# Designing a minibinder against a Gemmatimonadota nucleotidyltransferase domain

A glycine lay at the centre of the site, leaving a gap among the long, mostly charged side chains of a helix. The target was a nucleotidyltransferase domain-containing protein from Gemmatimonadota, and the binder was a helical protein of 63 residues.

Target sequence: MEAVGTGGRRNVTASAPITGIEDRLLEKLTGVFFAYSDLDSVILFGSRATGTASPRSDIDLATRGILSRRRLGRLKLDLEDLDIPQRCDVVALEKVRHEPLKRHIKAVGVTIYRRARVRDRETGQR

Starting binder: NEEMIRIVEAMLEYINSPEFRRLKEELKRLGREGGLAREVRDFLISVFEIEMELESILFELRQ

This is the structural model for those sequences.
Amino acid sequence: MEAVGTGGRRNVTASAPITGIEDRLLEKLTGVFFAYSDLDSVILFGSRATGTASPRSDIDLATRGILSRRRLGRLKLDLEDLDIPQRCDVVALEKVRHEPLKRHIKAVGVTIYRRARVRDRETGQR
Amino acid sequence: NEEMIRIVEAMLEYINSPEFRRLKEELKRLGREGGLAREVRDFLISVFEIEMELESILFELRQ
């Protein structure tokens, strides 16, 4: 698979939808995600998950955990406020009704963030 | 039905356009300068909610 629009340089991550985001960009995104205690995980999909993206391609994200449109909108705005050239498109996976999109996310989606959970014991740690 | 689809598609296209993005950034800046940053943020969250509603309407129209 080869990314068109990279000026003759194709996207070379042949095996790795999970590397469709460079480390520095992923660090910036996860800095935002970490502030959302109701965000269980984030799944990358779209061209960056299939290896067809350019560096400027949109970042397509599906969330698990956030049930409120208003909270999702807040997340989207916090992502827009990052000083990055890419746009983030965010959908709540639990609310996706478009069947081709659901199949796409299932088929190619890559979990890029998962909130760590402390096992619930009476240890008082957390 | 067809005319409504065209209208909703045009609304979604505008909301996602570079022009609208530039207006959002200008509004954020003016809000900060004018002490209305919270109000502008709340409005922009509502725009996202409207976008989701338009997408829902479009889905229903295409059934």

All structures and effects on binding described here came from computation, and none was measured in an experiment.

The glycine was the target's Gly73. The binder's third helix lay across it, with Leu44, Ile45 and Phe48 packed against the surrounding surface. To one side, the target presented the basic Arg69, Arg70 and loop residue Arg97. To the other, it presented the acidic Asp78, Glu80 and Asp81. Each trial mutated the parent, meaning the best design up to that point.

## The arginine-rich side

Trial 1 combined E53Q and E60L. The binder's Glu53 had formed a salt bridge with the target's Arg69, and Glu60 another with Arg97. With these mutations, the binder was expected to bind less tightly. Gln53 merely packed against Arg69, and Leu60 found no steady partner. Lost charge pairing probably outweighed a new hydrogen bond from the binder's Ser56 to Arg69.

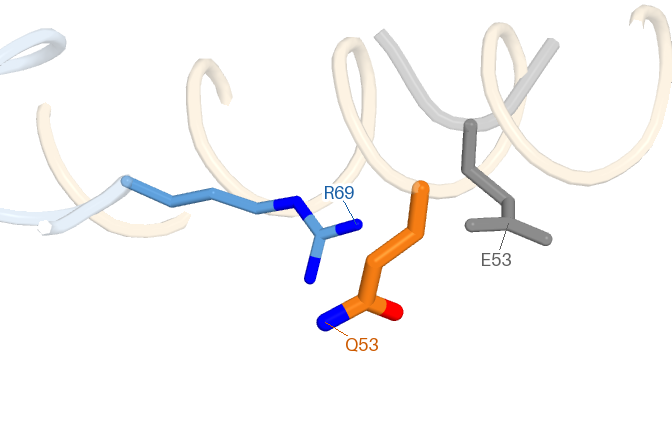
The E53Q mutation beside Arg69, with the old side chain in gray, the new one in orange and the target in blue. These views use one predicted model apiece and draw its polar contacts as dashes; a bond that most other predictions lack is treated as absent in the text.

Trial 2 made E49N and F59E. Glu49 had packed against the target's Arg69 and Arg70, forming a salt bridge with the latter, while Phe59 had rested on Arg97. The binder bearing both mutations was predicted to engage the target far less tightly than the parent. No reliable binding arrangement emerged, and either the lost charge or the lost ring could have been responsible.

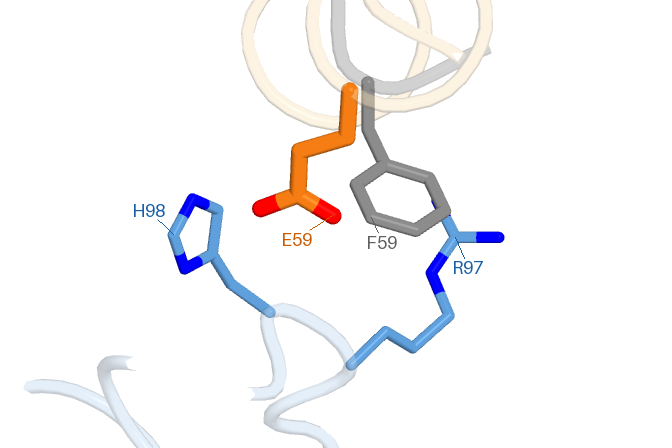
F59E near the target's Arg97 and His98, with the variant overlaid on the parent's pose.

## The acidic edge and the arginines opposite

Trial 3 paired K28R with E53N. Lys28, on the binder's second helix, had bridged to the target's Glu80 and Asp81, and Glu53 to Arg69. The complex was predicted to hold together much less tightly than the parent's. Arg28 kept Asp81 and packed on Leu77, but neither it nor the binder's Lys24 paired with Glu80. Asn53 offered Arg69 only a hydrogen bond. Charge pairing had thinned on both sides, a plausible cause.

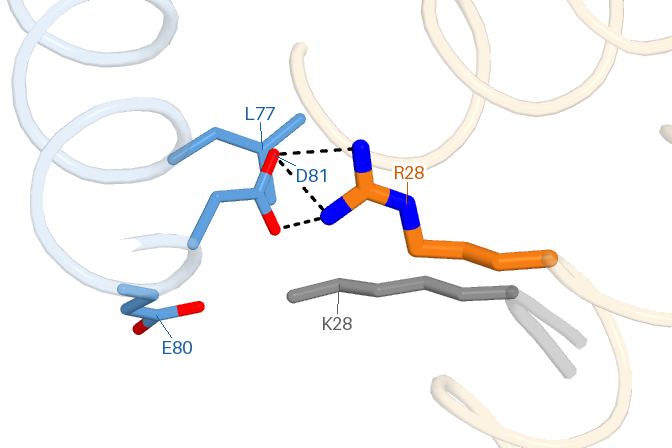
K28R with the target's Leu77, Glu80 and Asp81.

Trial 4 made K24L alone, replacing a lysine that had formed a salt bridge with the target's Glu80. The variant's predicted engagement with the target faded sharply. It could not be placed on the target with confidence, suggesting that a positive charge here helped to locate the second helix.

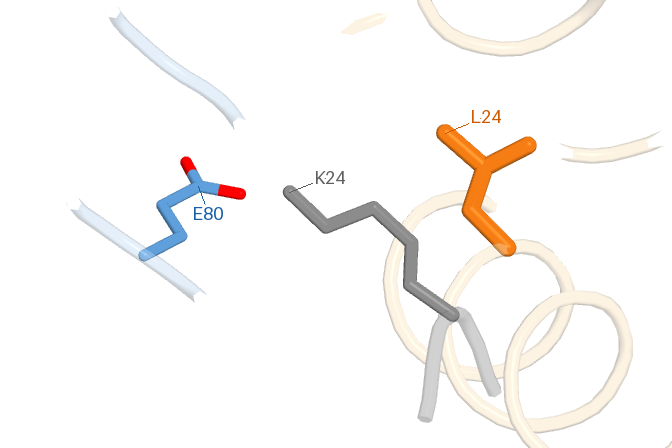
K24L beside the target's Glu80.

Trial 5 combined N16E and K28N. Asn16, on the first helix, had only grazed the target's Arg87, whereas Lys28 had paired with Glu80 and Asp81. When these mutations were introduced into the parent, modelled binding was greatly weakened. Glu16 made no lasting contact, Asn28 only hydrogen-bonded to Asp81, and the binder's Lys24 again lost Glu80. Both replacements of Lys28 had thus accompanied the loss of pairing with Glu80, though neither was tested alone.

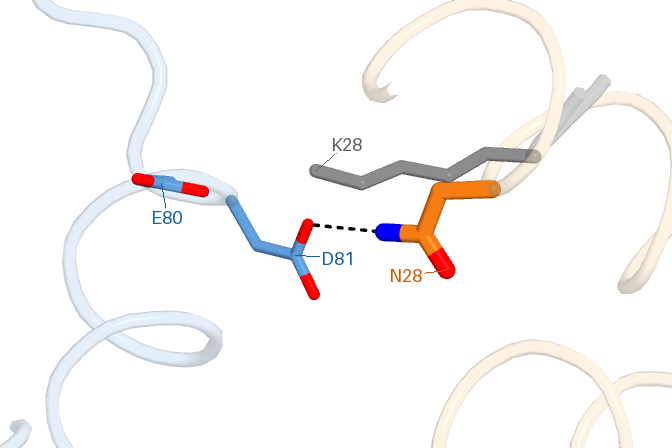
K28N with the target's Glu80 and Asp81.

Trial 6 tested E60L by itself, removing the glutamate that had paired with the target's Arg97. With this mutation, the binder was expected to bind far less tightly. Leu60 had no steady contact, and the binder's Asp42 lost a backbone hydrogen bond with Arg70. Arg97 apparently needed an acidic partner here. The contacts did not clearly explain why the same mutation cost less alongside E53Q.

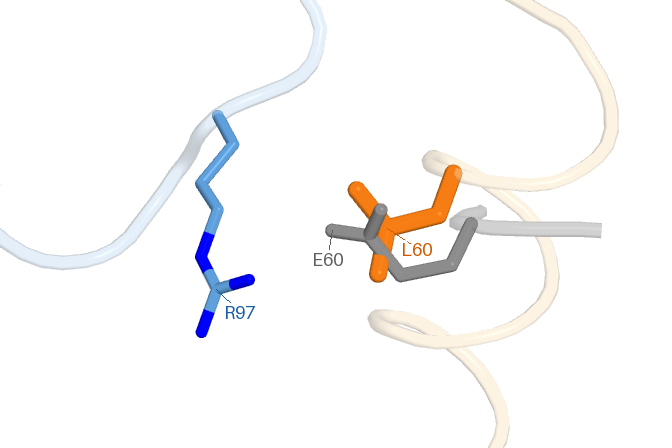
E60L near the target's Arg97.

## In and around the central helix

Trial 7 made I50T, at a third-helix position that had no steady contact with the target. The binder bearing it was predicted to engage the target more tightly than the parent, and it became the new parent. Thr50 made no steady contact either, but nearby packing changed: the binder's Phe48 moved from Leu72 to Leu77, Ile45 left Leu77, and Met52 gained Leu72. The benefit was presumably indirect, perhaps a better seating of the helix.

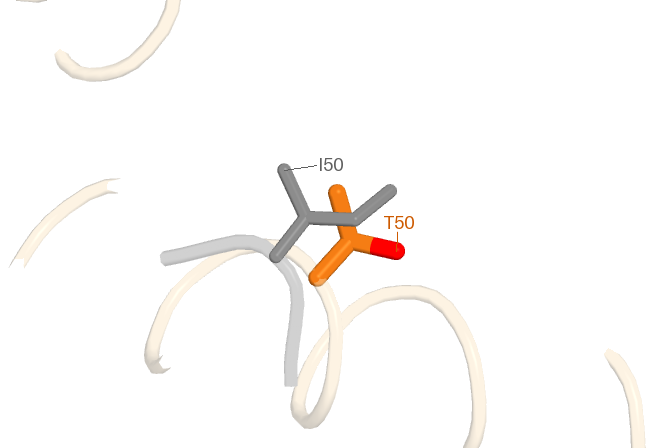
I50T, with no target residue close enough to be drawn.

Trial 8 combined R41E and E60Y. Arg41 had bridged to the target's Asp78 and packed on Leu77, while lying close to the like-charged Arg74. Glu60 had paired with Arg97. This complex was predicted to be much weaker than the parent's. Glu41 formed salt bridges with Arg70 and Arg74, but the binder shifted, its Lys28 lost Glu80, and Tyr60 found no stable partner. The new charge pairs apparently could not make up for those given away.

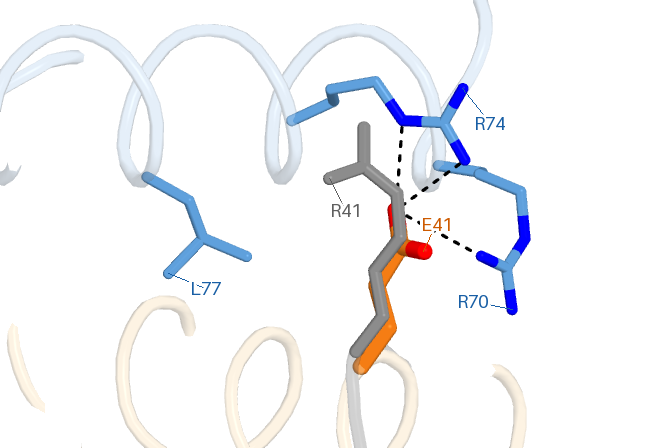
R41E with the target's Arg70, Arg74 and Leu77, showing the old binder overlaid on the new pose.

Trial 9 made I45L. Ile45 had sat over the target's Gly73, packed against Arg70 and Arg74. The variant's computed engagement fell steeply, and no dependable pose was found. Leucine has the same composition as isoleucine but branches one carbon farther from the backbone, so this spot probably demanded a particular shape as well as hydrophobicity.

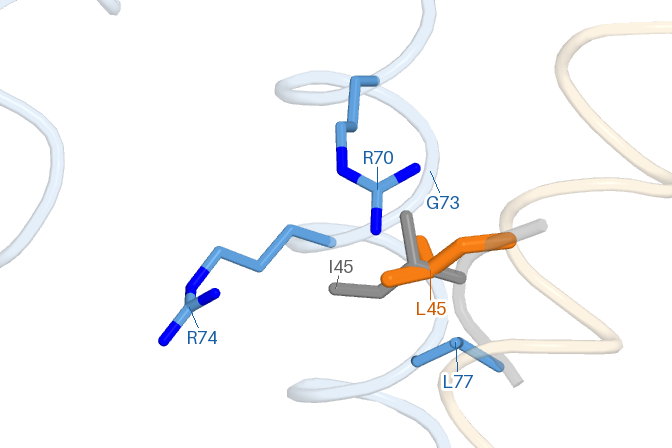
I45L among the target's Arg70, Gly73, Arg74 and Leu77.

Trial 10 made R21K on the second helix, where Arg21 had lain near the target's similarly charged Arg87. When it was introduced into the parent, predicted binding was greatly weakened. Lys21 stayed near Arg87, and the contacts offered no explanation for the loss.

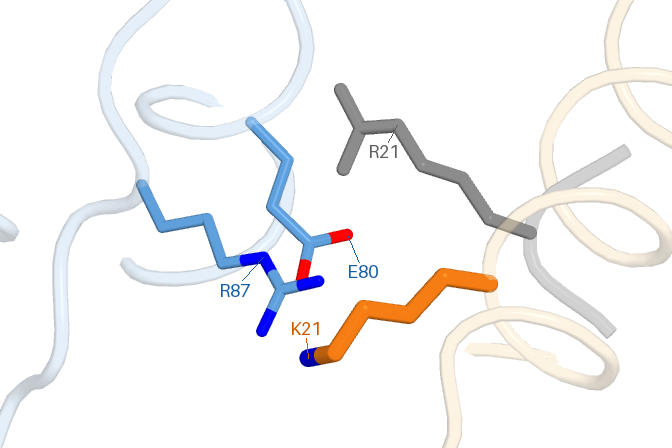
R21K with the target's Glu80 and Arg87.

## The Arg97 loop

Trial 11 combined S56D and F59Y. Ser56 had hydrogen-bonded to the target's Arg97, and Phe59 had packed against it. With these mutations, the binder was expected to bind more tightly, and both were carried forward. Asp56 formed salt bridges with Arg69 and Arg97, while Tyr59 preserved the ring packing. A carboxylate between the arginines was the likeliest source of the gain, although the mutations were not separated.

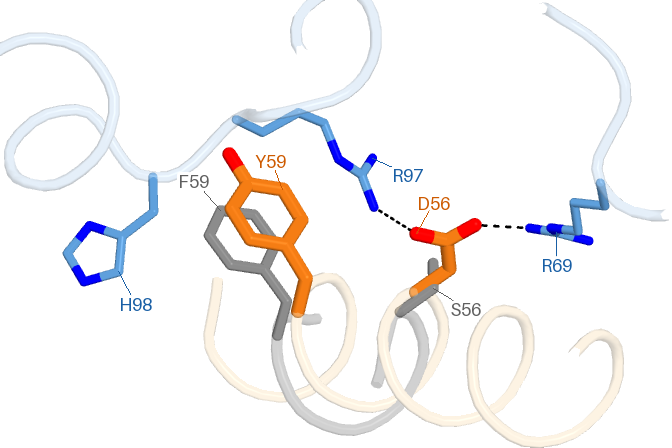
S56D and F59Y with the target's Arg69, Arg97 and His98.

Trial 12 paired L23A with E60D. Leu23 had made no steady target contact, and Glu60 had bridged to the target's Arg97. The binder bearing both was predicted to engage the target more tightly, and it became the parent. Ala23 remained out of contact, Asp60 kept the salt bridge, and Asp56 gained a backbone hydrogen bond with Arg97. The shorter acid may have let the loop sit closer, but Ala23 could also have contributed.

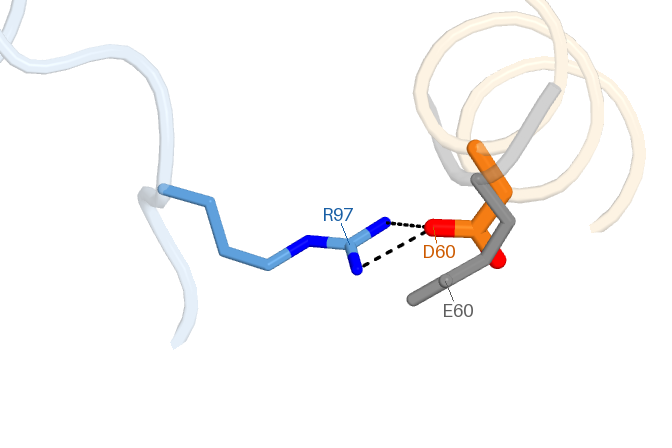
E60D beside the target's Arg97.

## The surface around Gly73 and its flanks

Trial 13 made R41H and F48V. Arg41 had paired with the target's Asp78 near Arg74, and Phe48 had covered Gly73, Lys76 and Leu77. The complex was predicted to be less tightly bound than the parent's. His41 only brushed the target. Val48 reached the same residues as the ring, but the binder's Ile45 lost Gly73 and its Lys28 lost Glu80. Lost charge pairing and poorer filling of the surface could both have mattered.

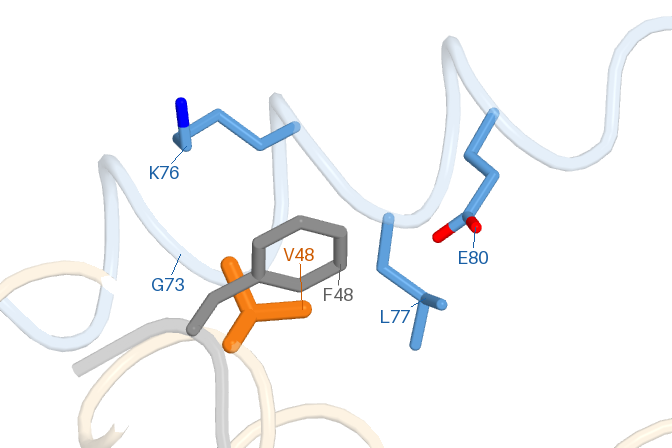
F48V with the target's Gly73, Lys76, Leu77 and Glu80.

Trial 14 combined F48Y with D60E, altering the ring over the target's Gly73, Lys76 and Leu77 and the acid paired with Arg97. The variant's engagement was predicted to fade markedly. Tyr48 kept the packing and added a hydrogen bond to Glu80. Glu60 kept its salt bridge, but Asp56 lost its backbone hydrogen bond with Arg97. That fitted a preference for aspartate at position 60, though the cost of shielding the tyrosine hydroxyl from water was another possibility.

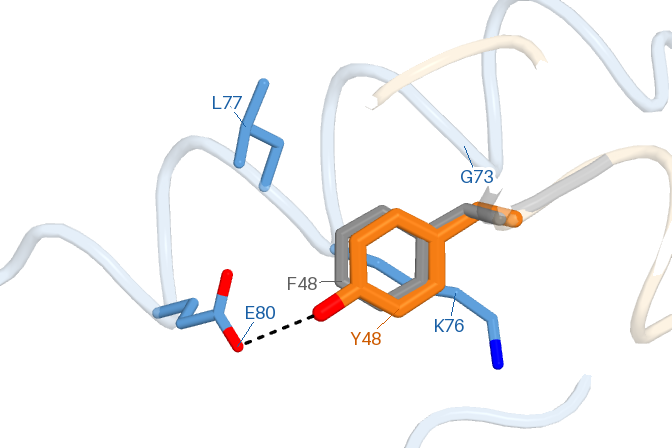
F48Y with the target's Gly73, Lys76, Leu77 and Glu80.

Trial 15 made F48H and Y59L. Phe48 had packed on the same patch around Gly73, and Tyr59 on the target's Arg97. When these mutations were introduced, modelled binding was weakened. Both new residues kept those partners, but Asp56 again lost its backbone hydrogen bond. Histidine is smaller and more polar than phenylalanine, and leucine lacks a flat face for an arginine, so either may have packed less well.

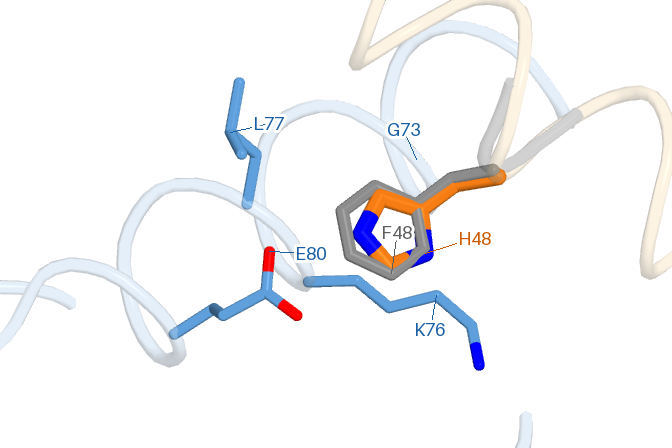
F48H with the target's Gly73, Lys76, Leu77 and Glu80.

## Asp78 and the Arg97 loop

Trial 16 combined R41Q and Y59R. Arg41 had bridged to the target's Asp78, and Tyr59 had lain against Arg97. With these mutations, the binder was expected to bind much less tightly. Gln41 only packed on Leu77, Arg59 contacted His98 instead of Arg97, and Asp56 lost its salt bridge with Arg97. Removing the partner of Asp78 and placing a positive charge by the basic loop were both plausible causes.

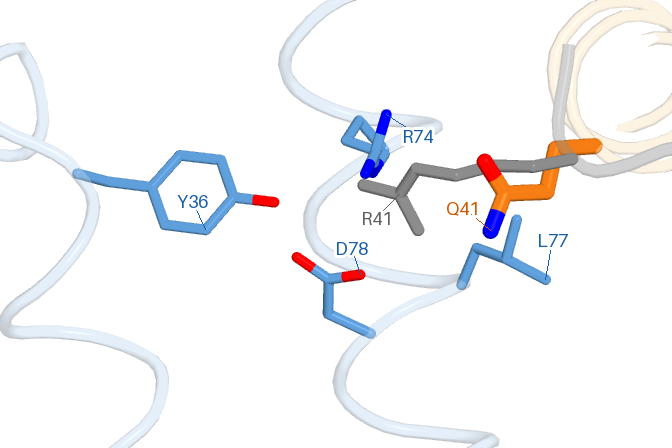
R41Q with the target's Tyr36, Arg74, Leu77 and Asp78.

Trial 17 made Y59E alone, replacing the ring that rested on the target's Arg97. The binder bearing it was predicted to engage the target far less tightly than the parent. Glu59 packed on Arg97 without forming a salt bridge, and Asp56 lost its own bridge to that residue. The ring may have held the arginine in place for the neighbouring acids, something another negative charge could not do.

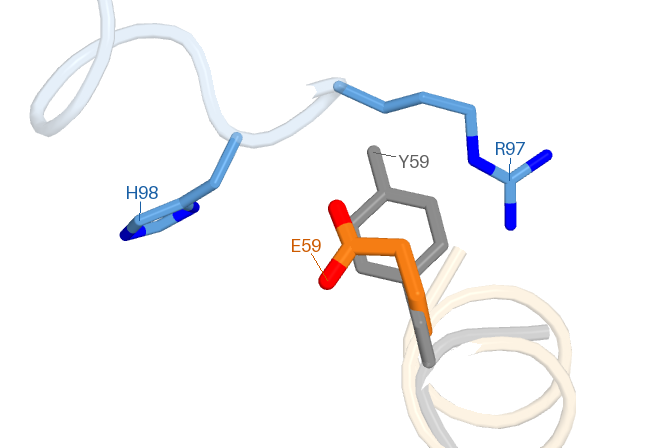
Y59E with the target's Arg97 and His98.

## Arg87 and the patch at Leu72

Trial 18 paired R21V with M52K. Arg21 had lain near the target's Arg87, and Met52 had packed against Arg69, Leu72 and Lys76. This complex was predicted to be far weaker than the parent's. Val21 packed on Arg87, but Lys52 retained only Arg69, the binder shifted, and its Lys24 lost Glu80. A lysine probably suited this greasy, positively bordered patch poorly, although replacing Arg21 had also been costly in trial 10.

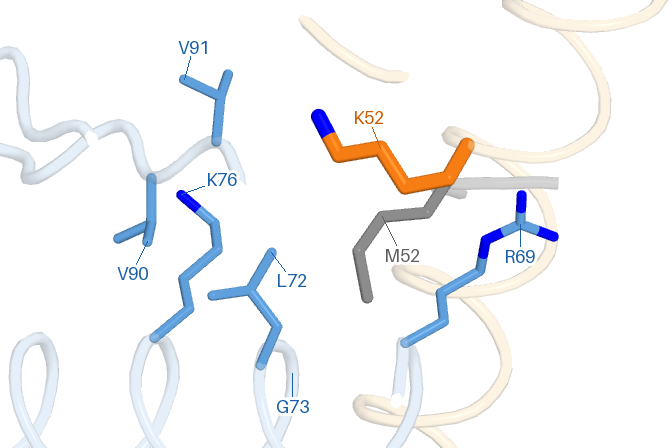
M52K with the target's Arg69, Leu72, Gly73, Lys76, Val90 and Val91.

## What the target favored

The best design came from trial 12 and carried L23A, I50T, S56D, F59Y and E60D. It was predicted to bind far more tightly than the starting binder, with a confidently modelled interface.

Final binder: NEEMIRIVEAMLEYINSPEFRRAKEELKRLGREGGLAREVRDFLISVFETEMELEDILYDLRQ

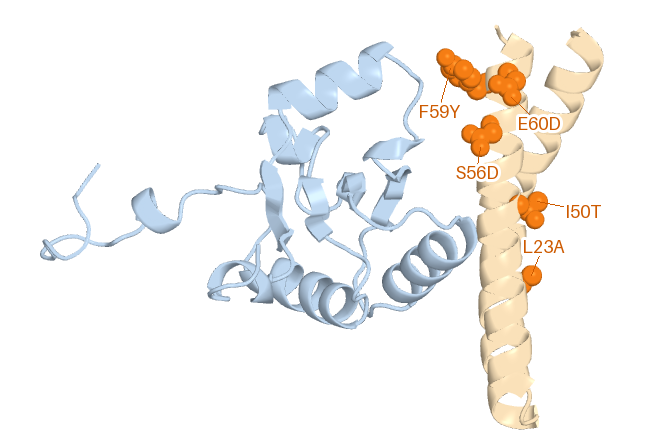
The final complex, with the target in pale blue, the binder in pale orange and the side chains that differ from the start as orange spheres.

The predictions favored a hydrophobic centre with matched charges on either side. In the centre, the binder's Ile45 and Phe48 covered the target's Gly73, with Leu44 on Leu77 and Met52 on Leu72. Isoleucine was strongly preferred to leucine at position 45. No variant that replaced Phe48 or Met52 did better, though each carried another mutation.

On the basic side, the models favored acids: the binder's Asp42 and Glu49 at Arg70, Asp56 between Arg69 and Arg97, and Asp60 at Arg97, beside an aromatic ring at position 59. On the acidic side, they favored the binder's Lys24 and Lys28 facing Glu80 and Asp81, and Arg41 facing Asp78. Thr50, and possibly Ala23, appeared to help without steadily touching the target.

The predictions argued against neutralizing these charge pairs, putting a charge at position 52 or 59, or replacing Arg21 merely because it lay near a like charge. They also argued against assuming that a chemically similar side chain would fit equally well.